Antibody variants against a Fusobacterium GDSL-like lipase

The surface covered by the binder lay in the C-terminal half of a GDSL-like lipase/acylhydrolase from Fusobacterium, where helices and their connecting loops presented a mixture of hydrophobic, polar and charged side chains. The binder was an antibody Fv. All structures and outcomes described here were computed, and none was tested by experiment.

Target sequence: MYKVIMLGDSLINWNYKSSYINYGKNGYMTRDVLWLLDENKEIYGDIGILLVGVNDFFANMEFEKSKNYYAEIVKELEKRVKEIILISLLPTDKEIVNRKIELFNKWIKKNYSKNFLNLYLYFIDINLKMRVEYTTDGIHLNNKGYDLFNEILNKKVLELTLY

Starting design: VH: QVQLVQSGAEVKKPGASVKVSCKASGYTFTDGYIHWVRQAPGQGLEWMGYILPNNGDTKYAQNFQDRVTMTRDTSISTAYMELSRLRSDDTAVYYCARILIKPAEVGFAYWGQGTTVTVSS VL: DIVMSQSPSSLSASVGDRVTITCKSSQSLLHDFFELNALAWYQQKPGKSPKLLIYWGSSLASGVPDRFSGSGSGTDFTLTISSLQPEDFATYYCQQFRNGGTFGQGTKLEIK

A model of the two together, with the target as the first chain:
């Protein structure tokens, strides 16, 4: 039986339809996820799923600090799980925030291409913002958004369990 | 199946206004933008703007900014485009359109049948 | 606003010919993260609504024959029809969706 854990912010925390073990917390930044792992040595599993970083941008954290915290989370997860899934940050309804998200996603993809799961393209409209049908407020997913999110994530988890 | 059905042809005099309707079916009307595109006789496609039926937010092309108004009535799944102070060069077929429903697929796949507006003195 | 320019304005070709149509944008349409261009191609026959052929620069829309292909990046794009069929005589439009949704002026493809 595979143990699948999820870490991140409100996007992870509010994923009530997932059966995976959920360590998401509202408002978490990259440093907070690292702190959570440092404080809770019992967090282990076969597959670790990470989605975090947008709150760093809302808090105006320096991009290099966000990268450094993110890299430390990945290093720590390598000790705790057999396989890592790094989910791309999702688009928002704010163009300026999306530019930061795109840069961060590019960095994740470049440095962790094997582990990177890109959901970004699935959620944009022709205006390159979060599709309104997937969101409650332009940032958080609604039920239809989580159905799509989990459909893609579950396929990836299944792939990792078959090999 | 997604359908966009537009109101019938209009004949107007210069200086008047026209209001074209676009009734949507086969999907949840508030789930995506409705775009408006026109085509003058023998000419290309010209994007006019969009409305988000969810909240009524609009964006207009610069050439139409001062003459176009896009609205909707969510109770009847209908978007509207109104063009005021009509000129003879506003004679065109007016289309409503929306993007593909499937995730990750973008582009105008669903078009109304077009509404011919003729502006003549 | 991003300006879209197509060439040629019209061309004549025979069934079976290979045809290329070009489209140029005033600004880059490249989405850095995905390395995809915010560009679509449409076909329009007289009296009909436009039909989507290509989106994201090179992705073939559902139900579109594989003789259609899109290529190019940044500011320069090409629609190719590898072997013209009788039903392909139409007007073709490119459209950017990087900001707003502006169309090229069109290319009319006529039977020779």
């Amino acid at each position: 039986m595979y143990k699948v854990i999820m870490l991140g912010d409100s996007l992870i925390n509010w994923n009530y339809k997932s059966s995976y073990i959920n360590y998401g917390k509202n408002g978490y930044m990259t440093r907070d996820v690292l702190w959570l792992l440092d404080e809770n040595k019992e967090i282990y599993g076969d597959i670790g799923i990470l989605l975090v970083g947008v709150n760093d941008f809302f808090a105006n954290m320096e991009f290099e600090k966000s990268k450094n915290y993110y890299a430390e989370i990945v290093k720590e997860l390598e000790k705790r799980v057999k396989e890592i899934i790094l989910i791309s940050l999702l688009p928002t309804d704010k163009e300026i925030v999306n530019r930061k998200i795109e840069l961060f996603n590019k960095w994740i993809k470049k440095n962790y291409s094997k582990n990177f799961l890109n959901l970004y393209l699935y959620f944009i409209d022709i205006n390159l913002k979060m599709r309104v049908e997937y969101t409650t407020d332009g940032i958080h997913l609604n039920n239809k958004g989580y159905d799509l999110f989990n459909e893609i994530l579950n396929k990836k988890v299944l792939e990792l369990t078959l090999y | 199946q997604v359908q966009l059905v537009q109101s019938g042809a209009e004949v107007k005099k210069p200086g008047a206004s026209v209001k074209v309707s676009c009734k949507a079916s086969g999907y949840t009307f508030t789930d995506g933008y409705i775009h408006w595109v026109r085509q003058a006789p023998g000419q290309g496609l010209e994007w006019m703007g969009y409305i988000l039926p969810n909240n009524g937010d609009t964006k207009y092309a610069q050439n139409f900014q001062d003459r176009v108004t896009m609205t909707r009535d969510t109770s009847i799944s209908t978007a509207y485009m109104e063009l005021s102070r009509l000129r003879s060069d506003d004679t065109a077929v007016y289309y409503c359109a929306r993007i593909l429903i499937k995730p990750a697929e973008v582009g105008f796949a669903y078009w109304g049948q077009g509404t011919t507006v003729t502006v003549s003195s | 606003d991003i300006v879209m320019s197509q060439s040629p304005s019209s061309l004549s070709a025979s069934v079976g010919d290979r045809v290329t149509i070009t489209c140029k944008s005033s600004q880059s349409l490249l989405h850095d993260f995905f390395e995809l261009n915010a560009l679509a191609w449409y076909q329009q026959k007289p009296g009909k609504s436009p039909k989507l052929l290509i989106y994201w620069g090179s992705s073939l829309a559902s139900g579109v024959p594989d003789r259609f292909s899109g290529s190019g990046s940044g500011t320069d794009f090409t629609l190719t029809i590898s072997s013209l069929q009788p039903e392909d005589f139409a007007t073709y439009y490119c459209q950017q969706f990087r900001n707003g949704g502006t169309f090229g002026q069109g290319t009319k493809l006529e039977i020779k």

Binder residues carry the prefix H: or L: for the heavy or light chain, and target residues carry none. Numbering runs sequentially along each chain and follows no antibody scheme.

In the first step, H:V106->E in CDR-H3, predicted affinity fell relative to the starting design. A small hydrophobic side chain became an acidic one, but neither version could be placed reliably on the target, so contacts could not explain the loss. The start remained the best design so far.

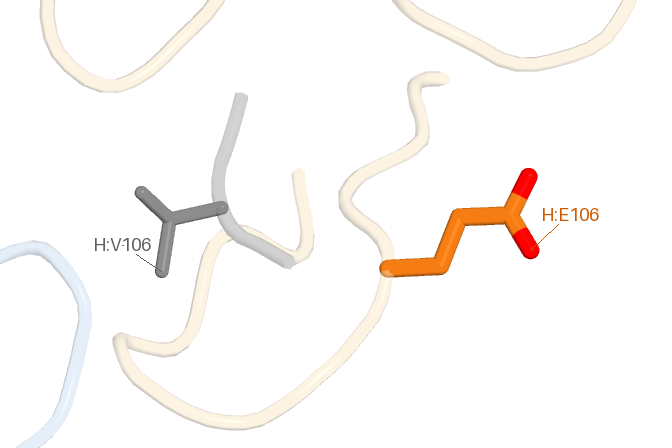
H:V106->E, with the old binder laid onto the new pose, the old side chain gray and the new one orange; target residues, blue in the close-ups, were too distant to be drawn. Each close-up shows one of several predicted models, with close polar atoms joined by dashes; the text follows the consensus of the predictions, so the two can differ.

As a result of L:F34->L in CDR-L1, predicted affinity increased greatly. The binder, previously without a dependable placement, now took up a defined one, with the leucine resting against Y120 and L121. The phenylalanine ring may have been too bulky to let the loop settle there. This variant became the best design so far.

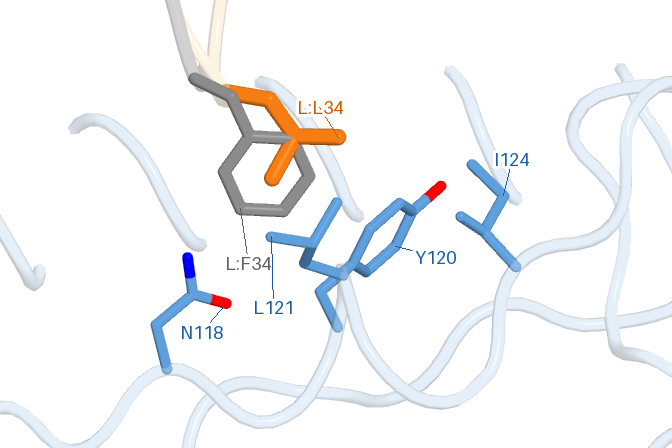
L:F34->L beside target residues N118, Y120, L121 and I124.

With L:R98->F in CDR-L3, modelled engagement with the target remained about steady. The arginine had lain against L128, which the phenylalanine only grazed. Elsewhere, H:Y33 gained a contact with N127 while H:V106 lost one with D125. The ring offered no evident advantage over the long arginine chain, and the edit was not kept.

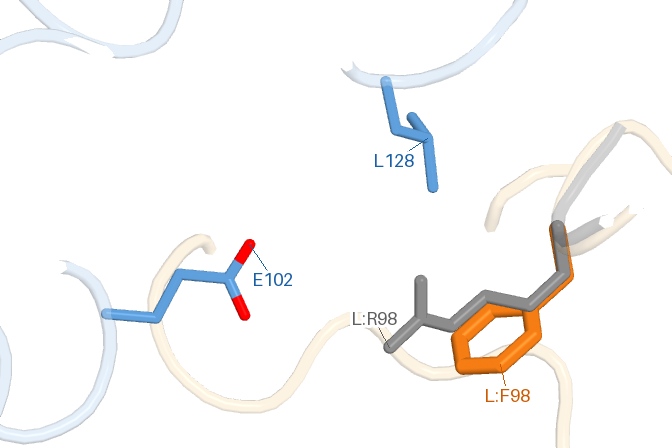
L:R98->F with target residues E102 and L128.

After H:I101->Q in CDR-H3, the predicted interaction was essentially undisturbed. Both residues formed a backbone hydrogen bond to R131, which probably explained why a polar side chain could replace a hydrophobic one. H:Y33 lost its contact with D125 at no apparent cost. Isoleucine was retained.

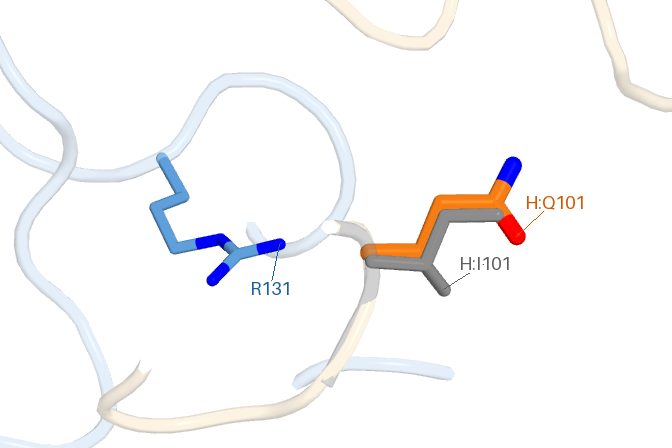
H:I101->Q with target residue R131.

At the neighbouring CDR-H3 position, H:K102->R was computed to be an affinity-neutral change. The positive charge was conserved, and so was the main-chain hydrogen bond to R131. The larger guanidinium group found no additional partner, and lysine stayed.

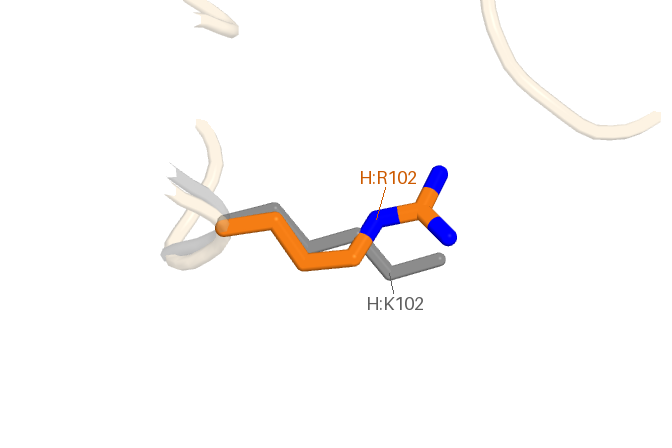
H:K102->R, with no target residue near enough to be drawn.

The next edit, L:F97->L in CDR-L3, was expected to weaken binding severely. Phenylalanine had contacted both I126 and L128, whereas leucine reached only I126. CDR-H3 also lost the packing of H:P103 against Y122 and of H:V106 against D125, along with the backbone hydrogen bond from H:E105 to R131. A new hydrogen bond from H:Y33 to D125 and a contact between L:H31 and L128 did not compensate. The broad ring seemed both to cover the hydrophobic target loop and to steady the adjoining interface. The edit was rejected.

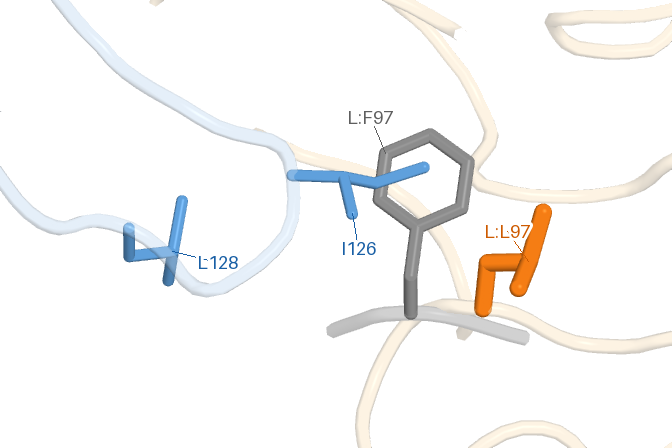
L:F97->L with target residues I126 and L128.

For H:N54->R in CDR-H2, predicted affinity rose relative to the best design so far. Asparagine had simply rested against V132. Arginine preserved that contact and added hydrogen bonds to the backbone of V132 and T135, although H:Y33 parted from D125. Its length and hydrogen-bond donors probably let it engage carbonyl groups beyond the reach of asparagine. The edit was carried forward.

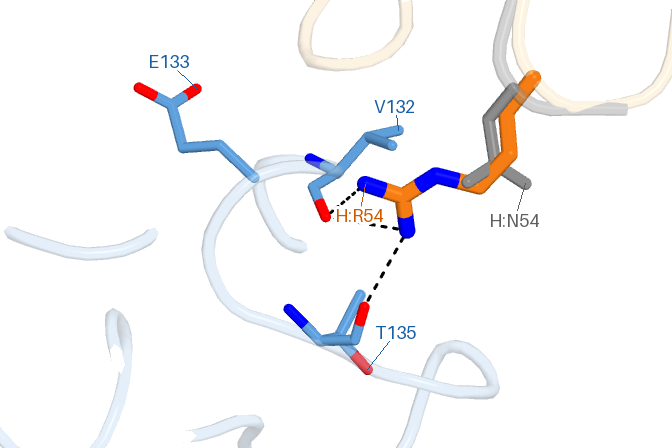
H:N54->R with target residues V132, E133 and T135.

As a result of L:G101->I in CDR-L3, computed affinity increased. Glycine had made no lasting contact with the target, while isoleucine brushed I126, and H:V106 lost its contact with D125. Extra hydrophobic surface near I126 or a stiffer loop may have helped, but so light a touch did not fully explain the gain. This edit also joined the best design so far.

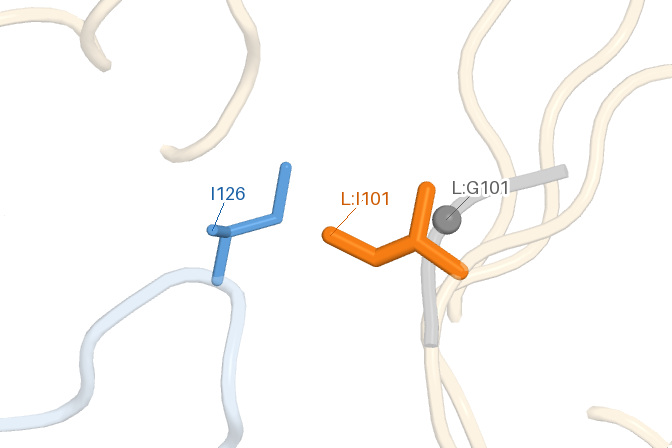
L:G101->I with target residue I126.

With L:L34->N in CDR-L1, engagement was predicted to remain steady. Asparagine kept the contact with L121 and exchanged packing against Y120 for a hydrogen bond to N118, while L:H31 now met Y120. The similar performance of these two residues suggested that size mattered more here than hydrophobicity. Leucine was retained.

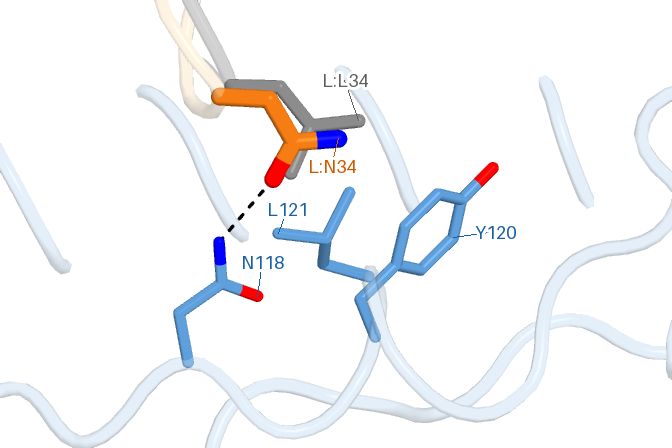
L:L34->N with target residues N118, Y120 and L121.

The edit H:Y33->F in CDR-H1 left the modelled interaction largely undisturbed. Without its hydroxyl, the ring still lay against V132 but no longer against N127, and H:V106 regained contact with D125. The hydroxyl therefore appeared dispensable, but its removal brought no gain and was not adopted.

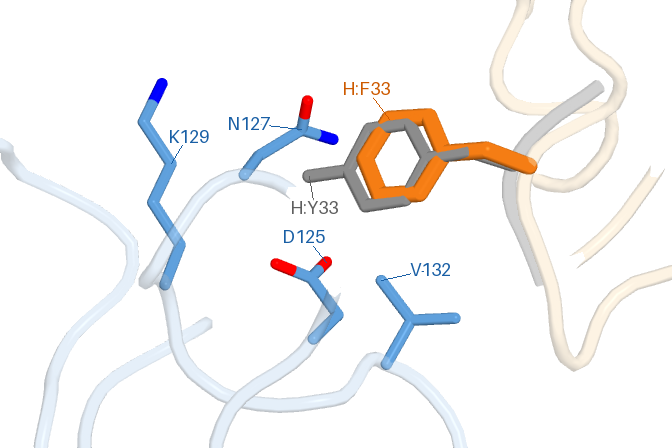
H:Y33->F with target residues D125, N127, K129 and V132.

At the same position, H:Y33->H was an affinity-neutral change in the prediction. The smaller, more polar ring only skimmed D125, N127 and V132, while H:V106 settled against D125 and L:I101 against I126. Either these contacts offset the looser fit, or the tyrosine had contributed little. The best design so far was unchanged.

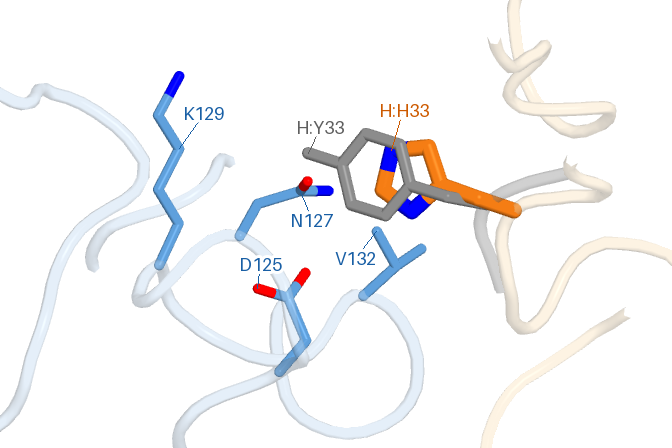
H:Y33->H with target residues D125, N127, K129 and V132.

In the following step, H:G107->A in CDR-H3 was expected to weaken binding. Glycine had made a glancing contact with I126, and alanine held no consistent contact at all. That small difference hardly accounted for the result; the added methyl group may have crowded the loop or disfavoured a backbone conformation available to glycine. The edit was discarded.

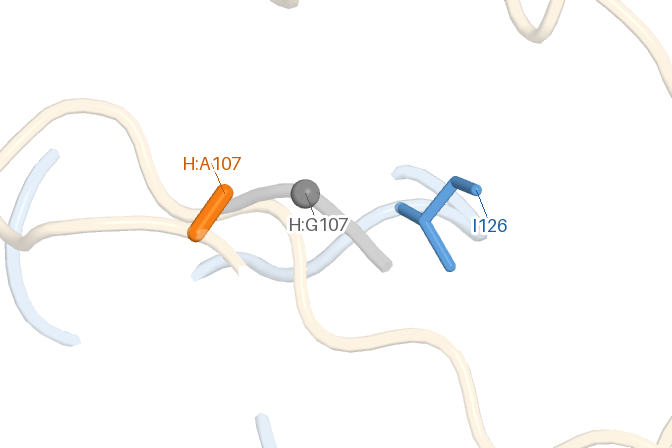
H:G107->A with target residue I126.

For L:D32->A in CDR-L1, predicted affinity stayed about level. Aspartate had packed against K106 and formed a salt bridge with it, whereas alanine merely grazed E102 and K106. The salt bridge from L:E35 to K109 also disappeared, as did contacts of H:Y33 with N127 and L:L36 with L121. New packing of H:V106 on D125, L:H31 on Y120 and L:F33 on K109 may have compensated, and exposed salt bridges often contribute little because water competes for the charges. Aspartate stayed.

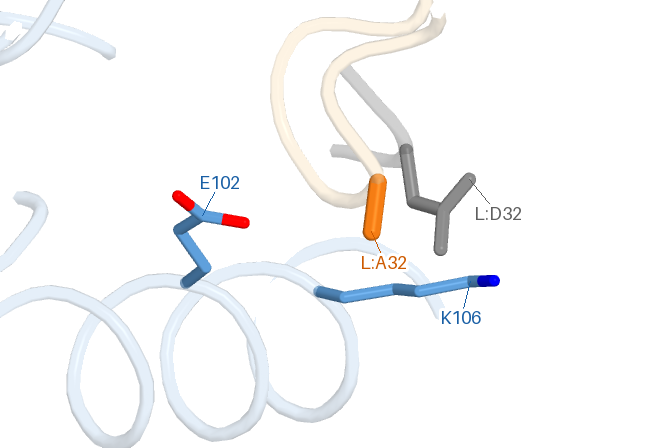
L:D32->A with target residues E102 and K106.

After H:F108->L in CDR-H3, computed affinity held. Leucine lay against I126 as phenylalanine had, suggesting that an aliphatic side chain sufficed here. Contacts formed between H:I99 and R131, H:V106 and I124, and L:I101 and I126, while L:E35 lost its salt bridge with K109. The edit was not carried forward.

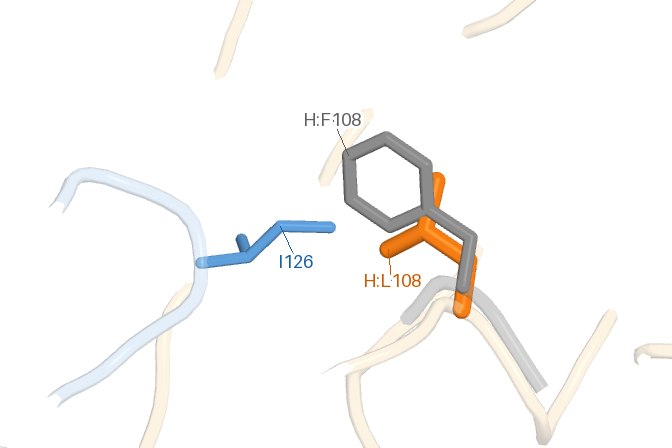
H:F108->L with target residue I126.

When H:K102->R in CDR-H3 was tried again, now alongside H:R54 and L:I101, predicted engagement remained steady. The backbone hydrogen bond to R131 persisted, and H:V106 gained a contact with I124 without evident benefit. As before, the position appeared to act through its main chain, and lysine was kept.

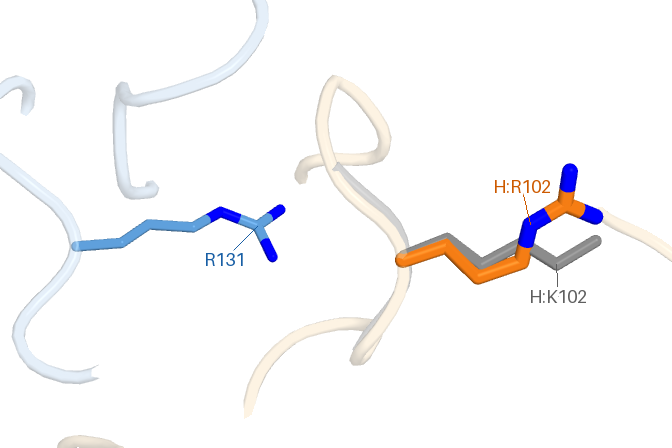
H:K102->R with target residue R131.

The best design overall combined L:F34->L, H:N54->R and L:G101->I. It was predicted to bind far better than the start, and its interface was modelled with confidence.

Final design: VH: QVQLVQSGAEVKKPGASVKVSCKASGYTFTDGYIHWVRQAPGQGLEWMGYILPRNGDTKYAQNFQDRVTMTRDTSISTAYMELSRLRSDDTAVYYCARILIKPAEVGFAYWGQGTTVTVSS VL: DIVMSQSPSSLSASVGDRVTITCKSSQSLLHDFLELNALAWYQQKPGKSPKLLIYWGSSLASGVPDRFSGSGSGTDFTLTISSLQPEDFATYYCQQFRNGITFGQGTKLEIK

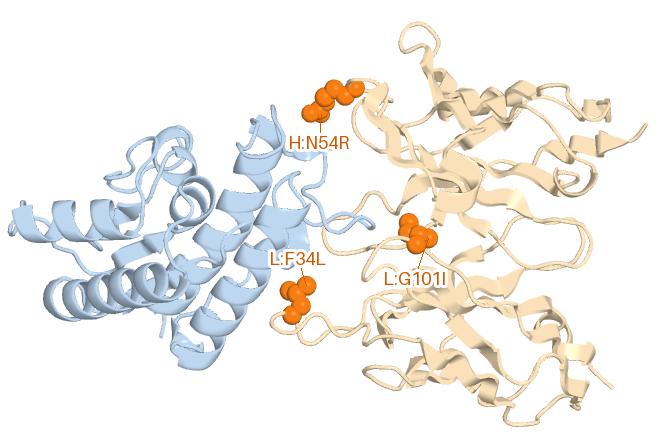
The whole final complex, with the target pale blue, the binder pale orange and the side chains that differ from the start as orange spheres.

Taken together, the predictions favoured hydrophobic cover for the target loop at I126 and L128. This called for the aromatic ring of L:F97, supported by H:I99, H:V106, L:I101 and either phenylalanine or leucine at H:108. Near Y120 and L121 they favoured a medium-sized residue at L:34, leucine or asparagine, and near V132 and T135 a long hydrogen-bond donor, arginine, at H:54. CDR-H3 held R131 through backbone hydrogen bonds and tolerated the side chains tried at H:101 and H:102. L:F33 lay across a broad patch including N105, F116 and Y120, and H:P103 and H:A104 covered Y122, although no edit tested their importance.

The predictions were largely indifferent to the ring tried at H:33, to phenylalanine at L:98 and to loss of the charge at L:32. They argued against phenylalanine at L:34, leucine at L:97, alanine in place of H:G107 and, on the less certain evidence of an unplaced binder, glutamate at H:106.